# Side-chain swaps in a nanobody directed at a pyruvate dehydrogenase E2 component

The target was a *Phyllobacterium* protein annotated as the E2 component of pyruvate dehydrogenase (dihydrolipoamide acetyltransferase), possibly a single domain of it. Its site comprised largely hydrophobic helices and loops, bordered by charged side chains.

Target sequence: MHQLGAIEMGEKAGAPVVFLHGFGGTAASWHPVQTTISEKHTTIAFDLPGHGASLDYSDAVTARHFAQAVIDDIGGRNIQKVHLVGHSMGGATAALIAAFAPEKVSSLTLLAPGGFGPDINGRLLQHYADAREYDDLKMALEGMFGWRHPVPEDMIRRDAELHRKPGQIERLDAILVRMMKDGLQGTIPKEFLEAFTMPVTVAWGRLDNVLPLYQSEGLPSSFAVHRFDGAGHMLIEEIPDEVISLILATVGAG

Starting nanobody sequence: QVKLQESGGGLVQPGGSLRLSCASSVPISSFLPLGWYRQAPGKQRELVAGIMSGGATVYADSVKGRFTISRDDAKNTVFLQMNSLTTEDTAVYYCNAFDFDFFGSDQYWGQGTQVTVSS

Predicted structure:
Amino acid sequence: MHQLGAIEMGEKAGAPVVFLHGFGGTAASWHPVQTTISEKHTTIAFDLPGHGASLDYSDAVTARHFAQAVIDDIGGRNIQKVHLVGHSMGGATAALIAAFAPEKVSSLTLLAPGGFGPDINGRLLQHYADAREYDDLKMALEGMFGWRHPVPEDMIRRDAELHRKPGQIERLDAILVRMMKDGLQGTIPKEFLEAFTMPVTVAWGRLDNVLPLYQSEGLPSSFAVHRFDGAGHMLIEEIPDEVISLILATVGAG
Amino acid sequence: QVKLQESGGGLVQPGGSLRLSCASSVPISSFLPLGWYRQAPGKQRELVAGIMSGGATVYADSVKGRFTISRDDAKNTVFLQMNSLTTEDTAVYYCNAFDFDFFGSDQYWGQGTQVTVSS
């Protein structure tokens, strides 16, 4: 069985909390959040296909394949149920897992998820994907942040190191080409979100320059929806304490 | 190459029942949502019932309690059981398969089957 790169923390009873990063991220993106959550829960942060330690996992470039890869890895660990936490692309992946295998999902926390509306800032994502040097990465990342937190210096350096890894930029480019058709992302018809019966929380930054805020509208009344003043797209880095609180509340309801 | 073929429509009296079937040329396990839509003369096409690959369902308010969507993955078929029919249910019913991927999506429609409810 093929395994994804992963960072595991905590050894607690109950369903693990699984973290799925966004485009260009890795399992390590979750570190400040995962550290706190792991005090109460077993946690697994995955490197999705084409990212980090999963760079050569497969040639897959679709969210369907990302969802299946996570389902397969969880199954190989003999884990029956998980709490899913997904950011951006990982949010789209987490929603697909909940749709494919709802019996495996105890709760769902979606942070600025992909697929909730057609608009996506492909130009900004392309600049990020192609950036090799500190200054180019800093500029691209600043476009993704709001006003709550400056881009962390270690994030810029980490992403620069990642982008210099042979093959990494090529995989990001391949994923980005697949993410969009005519400059728009794929969307789930919102009436099908009514079929989700597990607890669902959706969080959005009001200043999100990657996935516009309006995509948080028209969601089922059963979803807990939170919109944060001053925050942009990068909620993990911008508002980690609020993210932790939302995860714990959502996990507790499942 | 994906083909959806509806069957089971026809003329029925008010209060009657019909069972619609939609056969797929490819495994329905590969689709995320499957659904039945309907379009009455002079009206917009509307979702009647949907079923996710994991079995969770959604229904339009006008059909809740009367209609049941189900799937048989081994037969590559989705069904719509329609009970307690009224004249307001008269429409062409379309099978829909949504090959949803948040990075892109394709949608497939059958040709439709007529349901007519009249005394």
């Amino acid at each position: 069985m093929h395994q994804l790169g992963a960072i595991e923390m905590g050894e607690k009873a109950g369903a693990p909390v699984v973290f799925l990063h966004g485009f260009g991220g890795t399992a390590a993106s979750w570190h400040p959040v995962q550290t706190t959550i792991s005090e109460k829960h077993t946690t697994i942060a995955f490197d999705l296909p084409g990212h980090g330690a999963s760079l050569d996992y497969s040639d897959a470039v679709t969210a369907r394949h990302f969802a299946q890869a996570v389902i397969d890895d969880i199954g190989g660990r003999n884990i029956q149920k998980v709490h899913l936490v997904g950011h951006s692309m990982g949010g789209a992946t987490a929603a697909l897992i909940a749709a494919f295998a709802p019996e495996k999902v105890s709760s769902l926390t979606l942070l600025a998820p992909g697929g909730f509306g057609p608009d996506i800032n492909g130009r900004l994502l392309q600049h990020y994907a192609d950036a090799r040097e500190y200054d180019d990465l800093k500029m691209a990342l600043e476009g993704m942040f709001g006003w709550r937190h400056p881009v962390p210096e270690d994030m810029i350096r980490r992403d620069a190191e990642l982008h210099r890894k042979p093959g990494q930029i090529e995989r990001l480019d391949a994923i980005l080409v697949r993410m969009m058709k005519d400059g728009l992302q794929g969307t789930i018809p919102k009436e099908f979100l009514e079929a989700f019966t597990m607890p669902v929380t959706v969080a959005w930054g009001r200043l999100d320059n990657v996935l516009p805020l309006y995509q948080s509208e028209g969601l089922p009344s059963s979803f807990a929806v939170h919109r944060f003043d001053g925050a942009g797209h990068m909620l993990i880095e911008e508002i980690p304490d609020e993210v932790i609180s939302l995860i714990l509340a959502t996990v507790g309801a499942g | 190459q994906v083909k959806l073929q509806e069957s089971g429509g026809g003329l029925v009296q008010p209060g009657g029942s019909l069972r619609l079937s939609c056969a797929s040329s490819v495994p329905i396990s590969s689709f995320l949502p499957l659904g039945w839509y309907r379009q009455a003369p002079g009206k917009q096409r509307e979702l009647v019932a949907g079923i996710m690959s994991g079995g969770a369902t959604v229904y339009a308010d006008s059909v809740k309690g009367r209609f049941t969507i189900s799937r048989d993955d081994a037969k590559n078929t989705v069904f719509l059981q329609m009970n307690s029919l009224t004249t307001e249910d008269t429409a062409v019913y379309y099978c829909n398969a949504f090959d949803f991927d948040f990075f892109g999506s394709d949608q497939y429609w059958g040709q439709g089957t007529q349901v007519t409810v009249s005394s």

Residues are numbered sequentially along each chain, without an antibody scheme. All structures and binding effects described here were computed, and none was measured at the bench. Each mutant was compared with its parent sequence, the best design up to that point.

## L32F

The CDR1 swap L32F seemed to leave predicted affinity about where it was. Leucine lay against target A99 and F100, and phenylalanine also reached target I188, but the wider contact brought no evident gain. The parent sequence was retained.

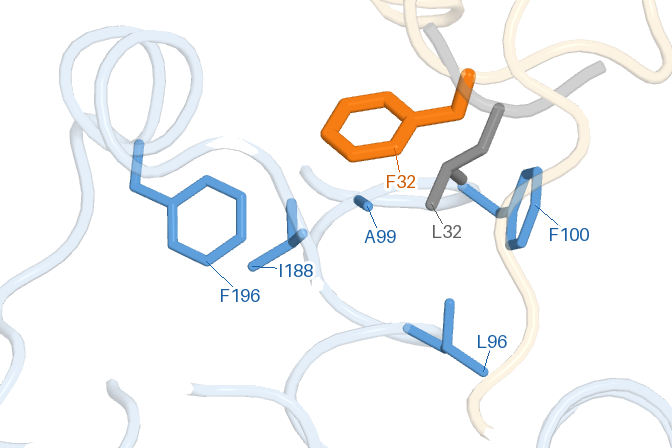
L32F beside target A99, F100 and I188, with the old side chain gray, the new one orange and target residues blue. Each close-up shows one of several predicted models, with close polar atoms joined by dashes; only those that persist from model to model count as bonds in the text.

## P33V/A56S

The P33V/A56S mutant was expected to bind more tightly, and it became the parent sequence. Binder position 33 still met target F192, and position 56 still met target A195, while binder M52 gained target A195 and F196. Replacing the rigid proline may have let the loops settle differently, although neither swap was tested alone.

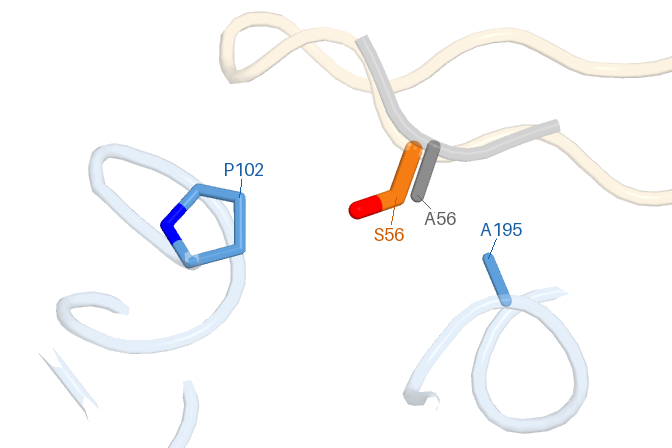
A56S beside target P102 and A195.

## F98W

Introducing F98W in CDR3 raised predicted binding, and the swap was carried forward. Tryptophan preserved the contact with target P189 and added a hydrogen bond to the backbone of target T187. Its indole NH, a donor that phenylalanine lacks, plausibly explained the gain. Binder Y37 and S105 also formed hydrogen bonds to target E191 and T187, respectively.

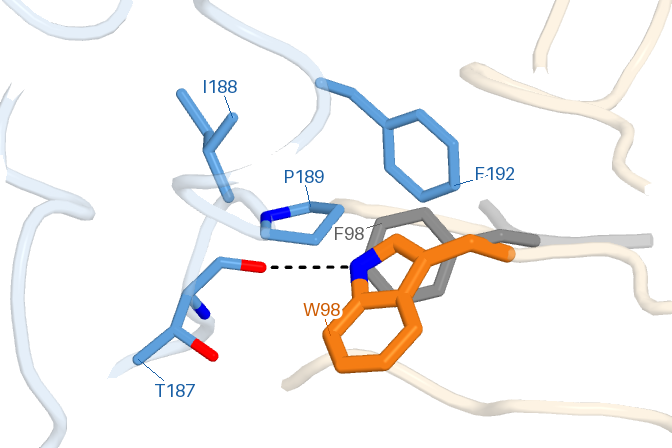
F98W beside target T187, I188, P189 and F192.

## M52F/F102L

M52F/F102L appeared to lower modelled affinity and was discarded. Binder F52 met the same residues as methionine had. At position 102, leucine kept the backbone hydrogen bond to target G186 but exchanged the ring's contacts with target T62, A63, F66, M89 and M179 for A92 alone. Poorer filling of this pocket was a likely cause, though M52F may have contributed.

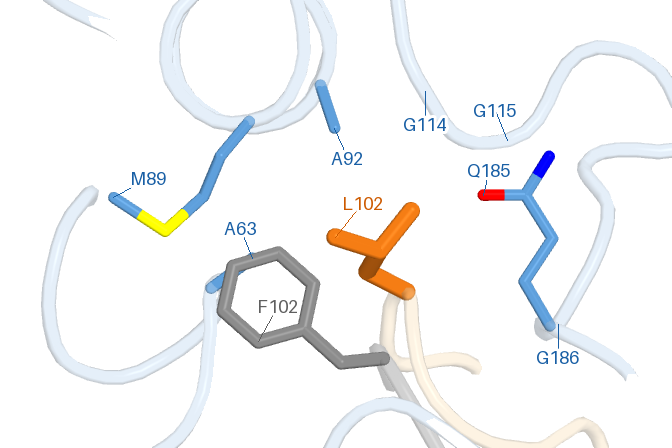
F102L among target A63, M89, A92 and G186.

## M52L/S53G

Tighter binding was expected of M52L/S53G, and both CDR2 swaps were kept. Leucine covered the same hydrophobic patch as methionine, formed by target A99, F192, A195 and F196. Serine had rested against target F100, which glycine only grazed. The contacts did not explain the improvement.

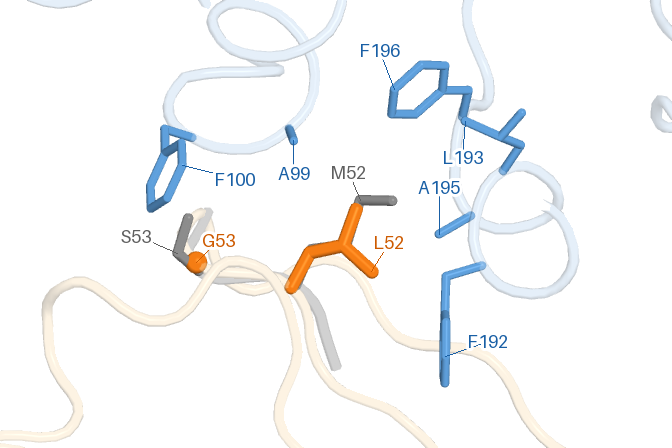
M52L/S53G beside target A99, F100, F192 and F196.

## W98N

Introducing W98N weakened computed binding, so the parent sequence kept its tryptophan. The shorter asparagine lost the hydrogen bond to the backbone of target T187 and scarcely reached target P189, suggesting that the size of the indole mattered in this background.

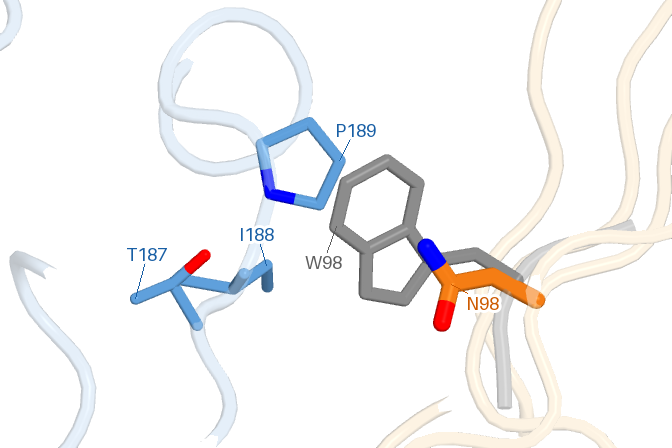
W98N beside target T187, I188 and P189.

## G53D/T57S/G104R

G53D/T57S/G104R seemed to leave predicted affinity far lower and was dropped. Both glycines had only brushed the target. Binder D53 now lay against target F100, and binder R104 against target R178 and K181, while position 57 remained peripheral. A carboxylate beside a hydrophobic ring and an arginine among positive charges could each have been costly.

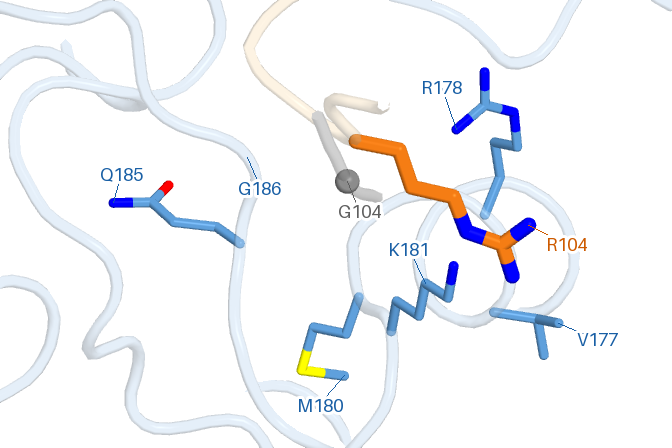
G104R beside target R178, K181, Q185 and G186.

## S30D/L32V

The S30D/L32V mutant was expected to bind more weakly than the parent sequence and was not adopted. Binder D30 made a backbone hydrogen bond to target R64, which serine had merely skimmed. Valine retained target L96 and F100 but lost leucine's contact with target I188, a loss that may have outweighed the polar gain.

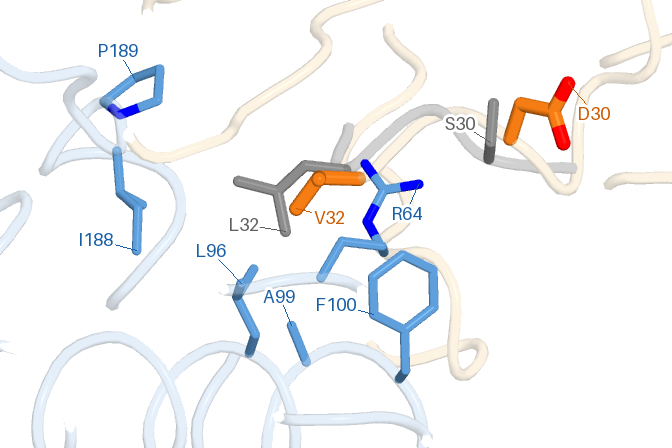
S30D/L32V beside target R64, L96, F100 and I188.

## L32T/F103K

Introducing L32T/F103K reduced predicted binding, leaving the parent sequence unchanged. Threonine gave up target L96 and I188. Lysine lost phenylalanine's packing with target R178 and M179, as well as backbone hydrogen bonds to target R178 and K181. Both swaps removed hydrophobic contact, and either could have been responsible.

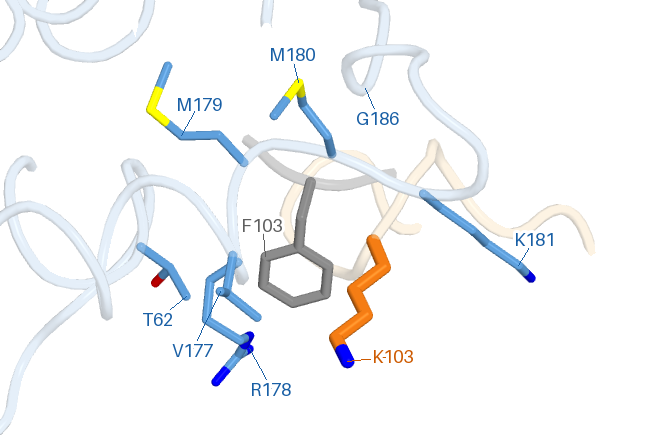
F103K beside target R178, M179 and K181.

## V33W/W98R/F103E

With V33W/W98R/F103E, modelled affinity appeared to fall sharply, and the mutant was set aside. Binder W33 added target E191 to its contact with target F192, and binder R98 and E103 formed salt bridges with target E191 and R178, respectively. However, position 98 lost its hydrogen bond to target T187, and position 103 its contact with target M179. Charge pairing apparently could not offset these losses or the added bulk at position 33.

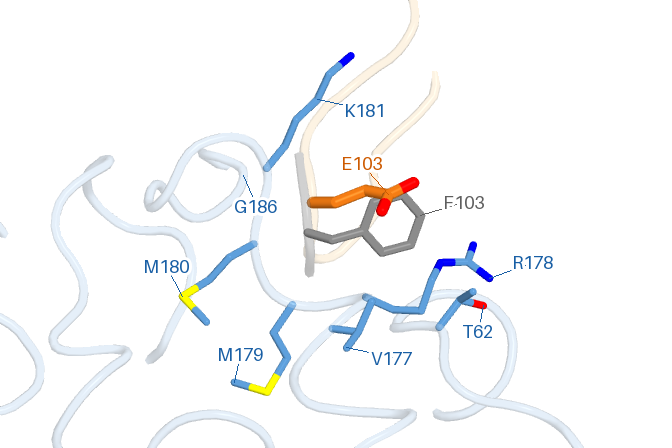
F103E beside target R178, M179 and M180.

## G53F

The G53F mutant was expected to bind far more weakly, and glycine was retained. The ring settled against target F100, which glycine had hardly touched, but binder V58 lost target A195, and binder F100 lost target G115 and G186. Bulk here may have shifted the nanobody across the site, consistent with the result for the mutant containing G53D.

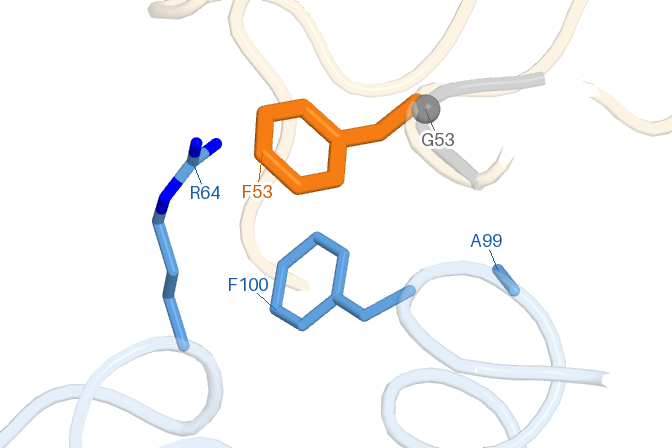
G53F beside target R64, A99 and F100.

## L32F/V33A/D106E

Introducing L32F/V33A/D106E strengthened computed binding and gave a new parent sequence. Binder F32 kept target L96 and I188 while trading target F100 for A99 and P189, and binder A33 still met target F192. Binder E106 formed a salt bridge with target K181, where aspartate had made no stable contact. Since L32F alone had been neutral earlier, the gain may have depended on its smaller neighbor, the salt bridge or the changed background.

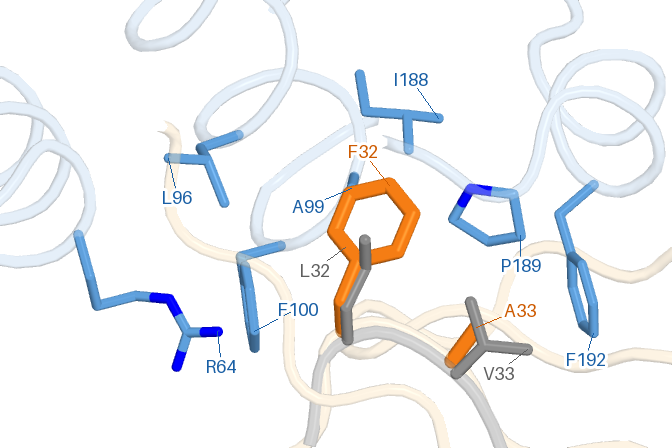
L32F/V33A beside target L96, A99, I188, P189 and F192.

## S30R/G54L

S30R/G54L seemed to lower predicted affinity greatly and was rejected. Binder R30 kept the backbone hydrogen bond to target R64 but brought a like charge toward it. Leucine touched target F100 and lost glycine's backbone hydrogen bond to target A99. That bond may have required a conformation favored by glycine, although the swaps were not separated.

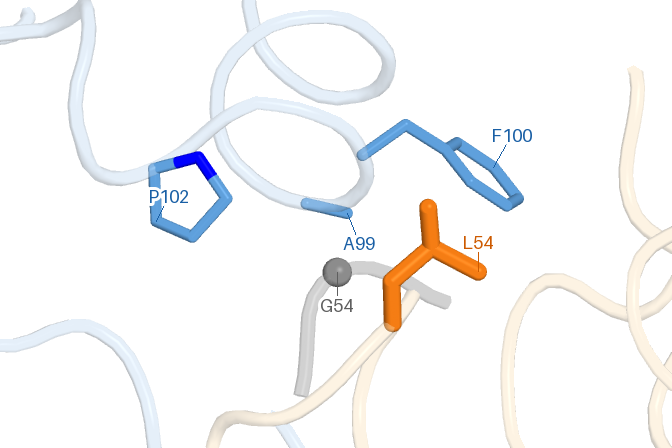
G54L beside target A99, F100 and P102.

## V58T/W98N/F102W

The V58T/W98N/F102W mutant was expected to bind more tightly and was adopted. Binder T58 lost target F192, and binder N98 kept target P189 but lost target I188 and the hydrogen bond to target T187. Binder W102 retained most of phenylalanine's contacts, reached target F23 and I120, and formed a hydrogen bond to target Q185. Because W98N alone had been unfavorable, fuller occupation of the pocket by W102 was a plausible, though untested, explanation.

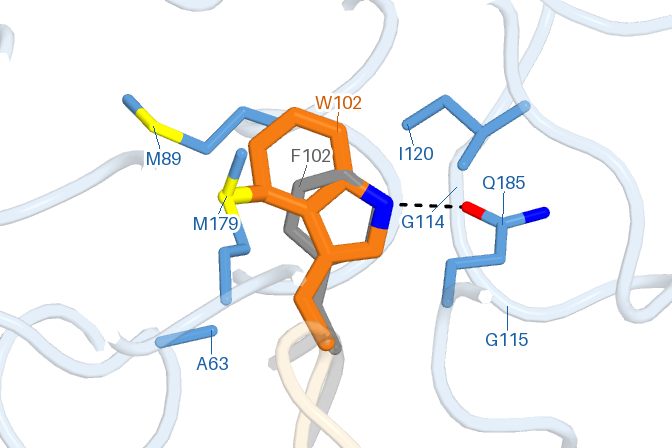
F102W among target M89, G114, I120, M179 and Q185.

## The resulting design and the preferences of the site

This last mutant was the best overall, with predicted binding far stronger than at the start. Its net swaps were L32F/P33A/M52L/S53G/A56S/V58T/F98N/F102W/D106E, and its interface was modelled with confidence, although the E106 salt bridge was no longer among its contacts.

Final nanobody sequence: QVKLQESGGGLVQPGGSLRLSCASSVPISSFFALGWYRQAPGKQRELVAGILGGGSTTYADSVKGRFTISRDDAKNTVFLQMNSLTTEDTAVYYCNANDFDWFGSEQYWGQGTQVTVSS

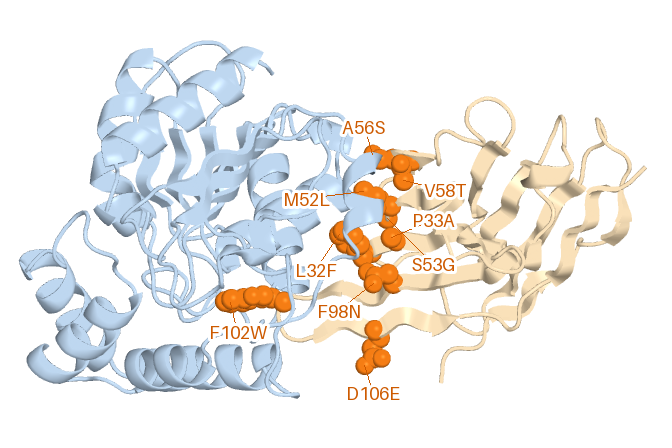
The final complex, with the target pale blue, the binder pale orange and side chains that differ from the start as orange spheres.

The predictions favored a binder with an aromatic CDR3: F100 against target L96 and I188, a large ring at 102 in the pocket around target M89, and F103 beside target R178 and M179. Binder D99 supplied a salt bridge to target R64. Tryptophan was preferred at 98 in single swaps, but proved dispensable in combination.

In the other binder loops, the models favored leucine or phenylalanine at 32, a small hydrophobic residue at 33, leucine at 52, and glycine at 53 and 54. They argued most directly against bulk at 53. Less certainly, because the swaps came in groups, they disfavored bulk at 33 or 54, smaller side chains at 32 or 102, either charge at 103, and positive charge near target R64, R178 or K181.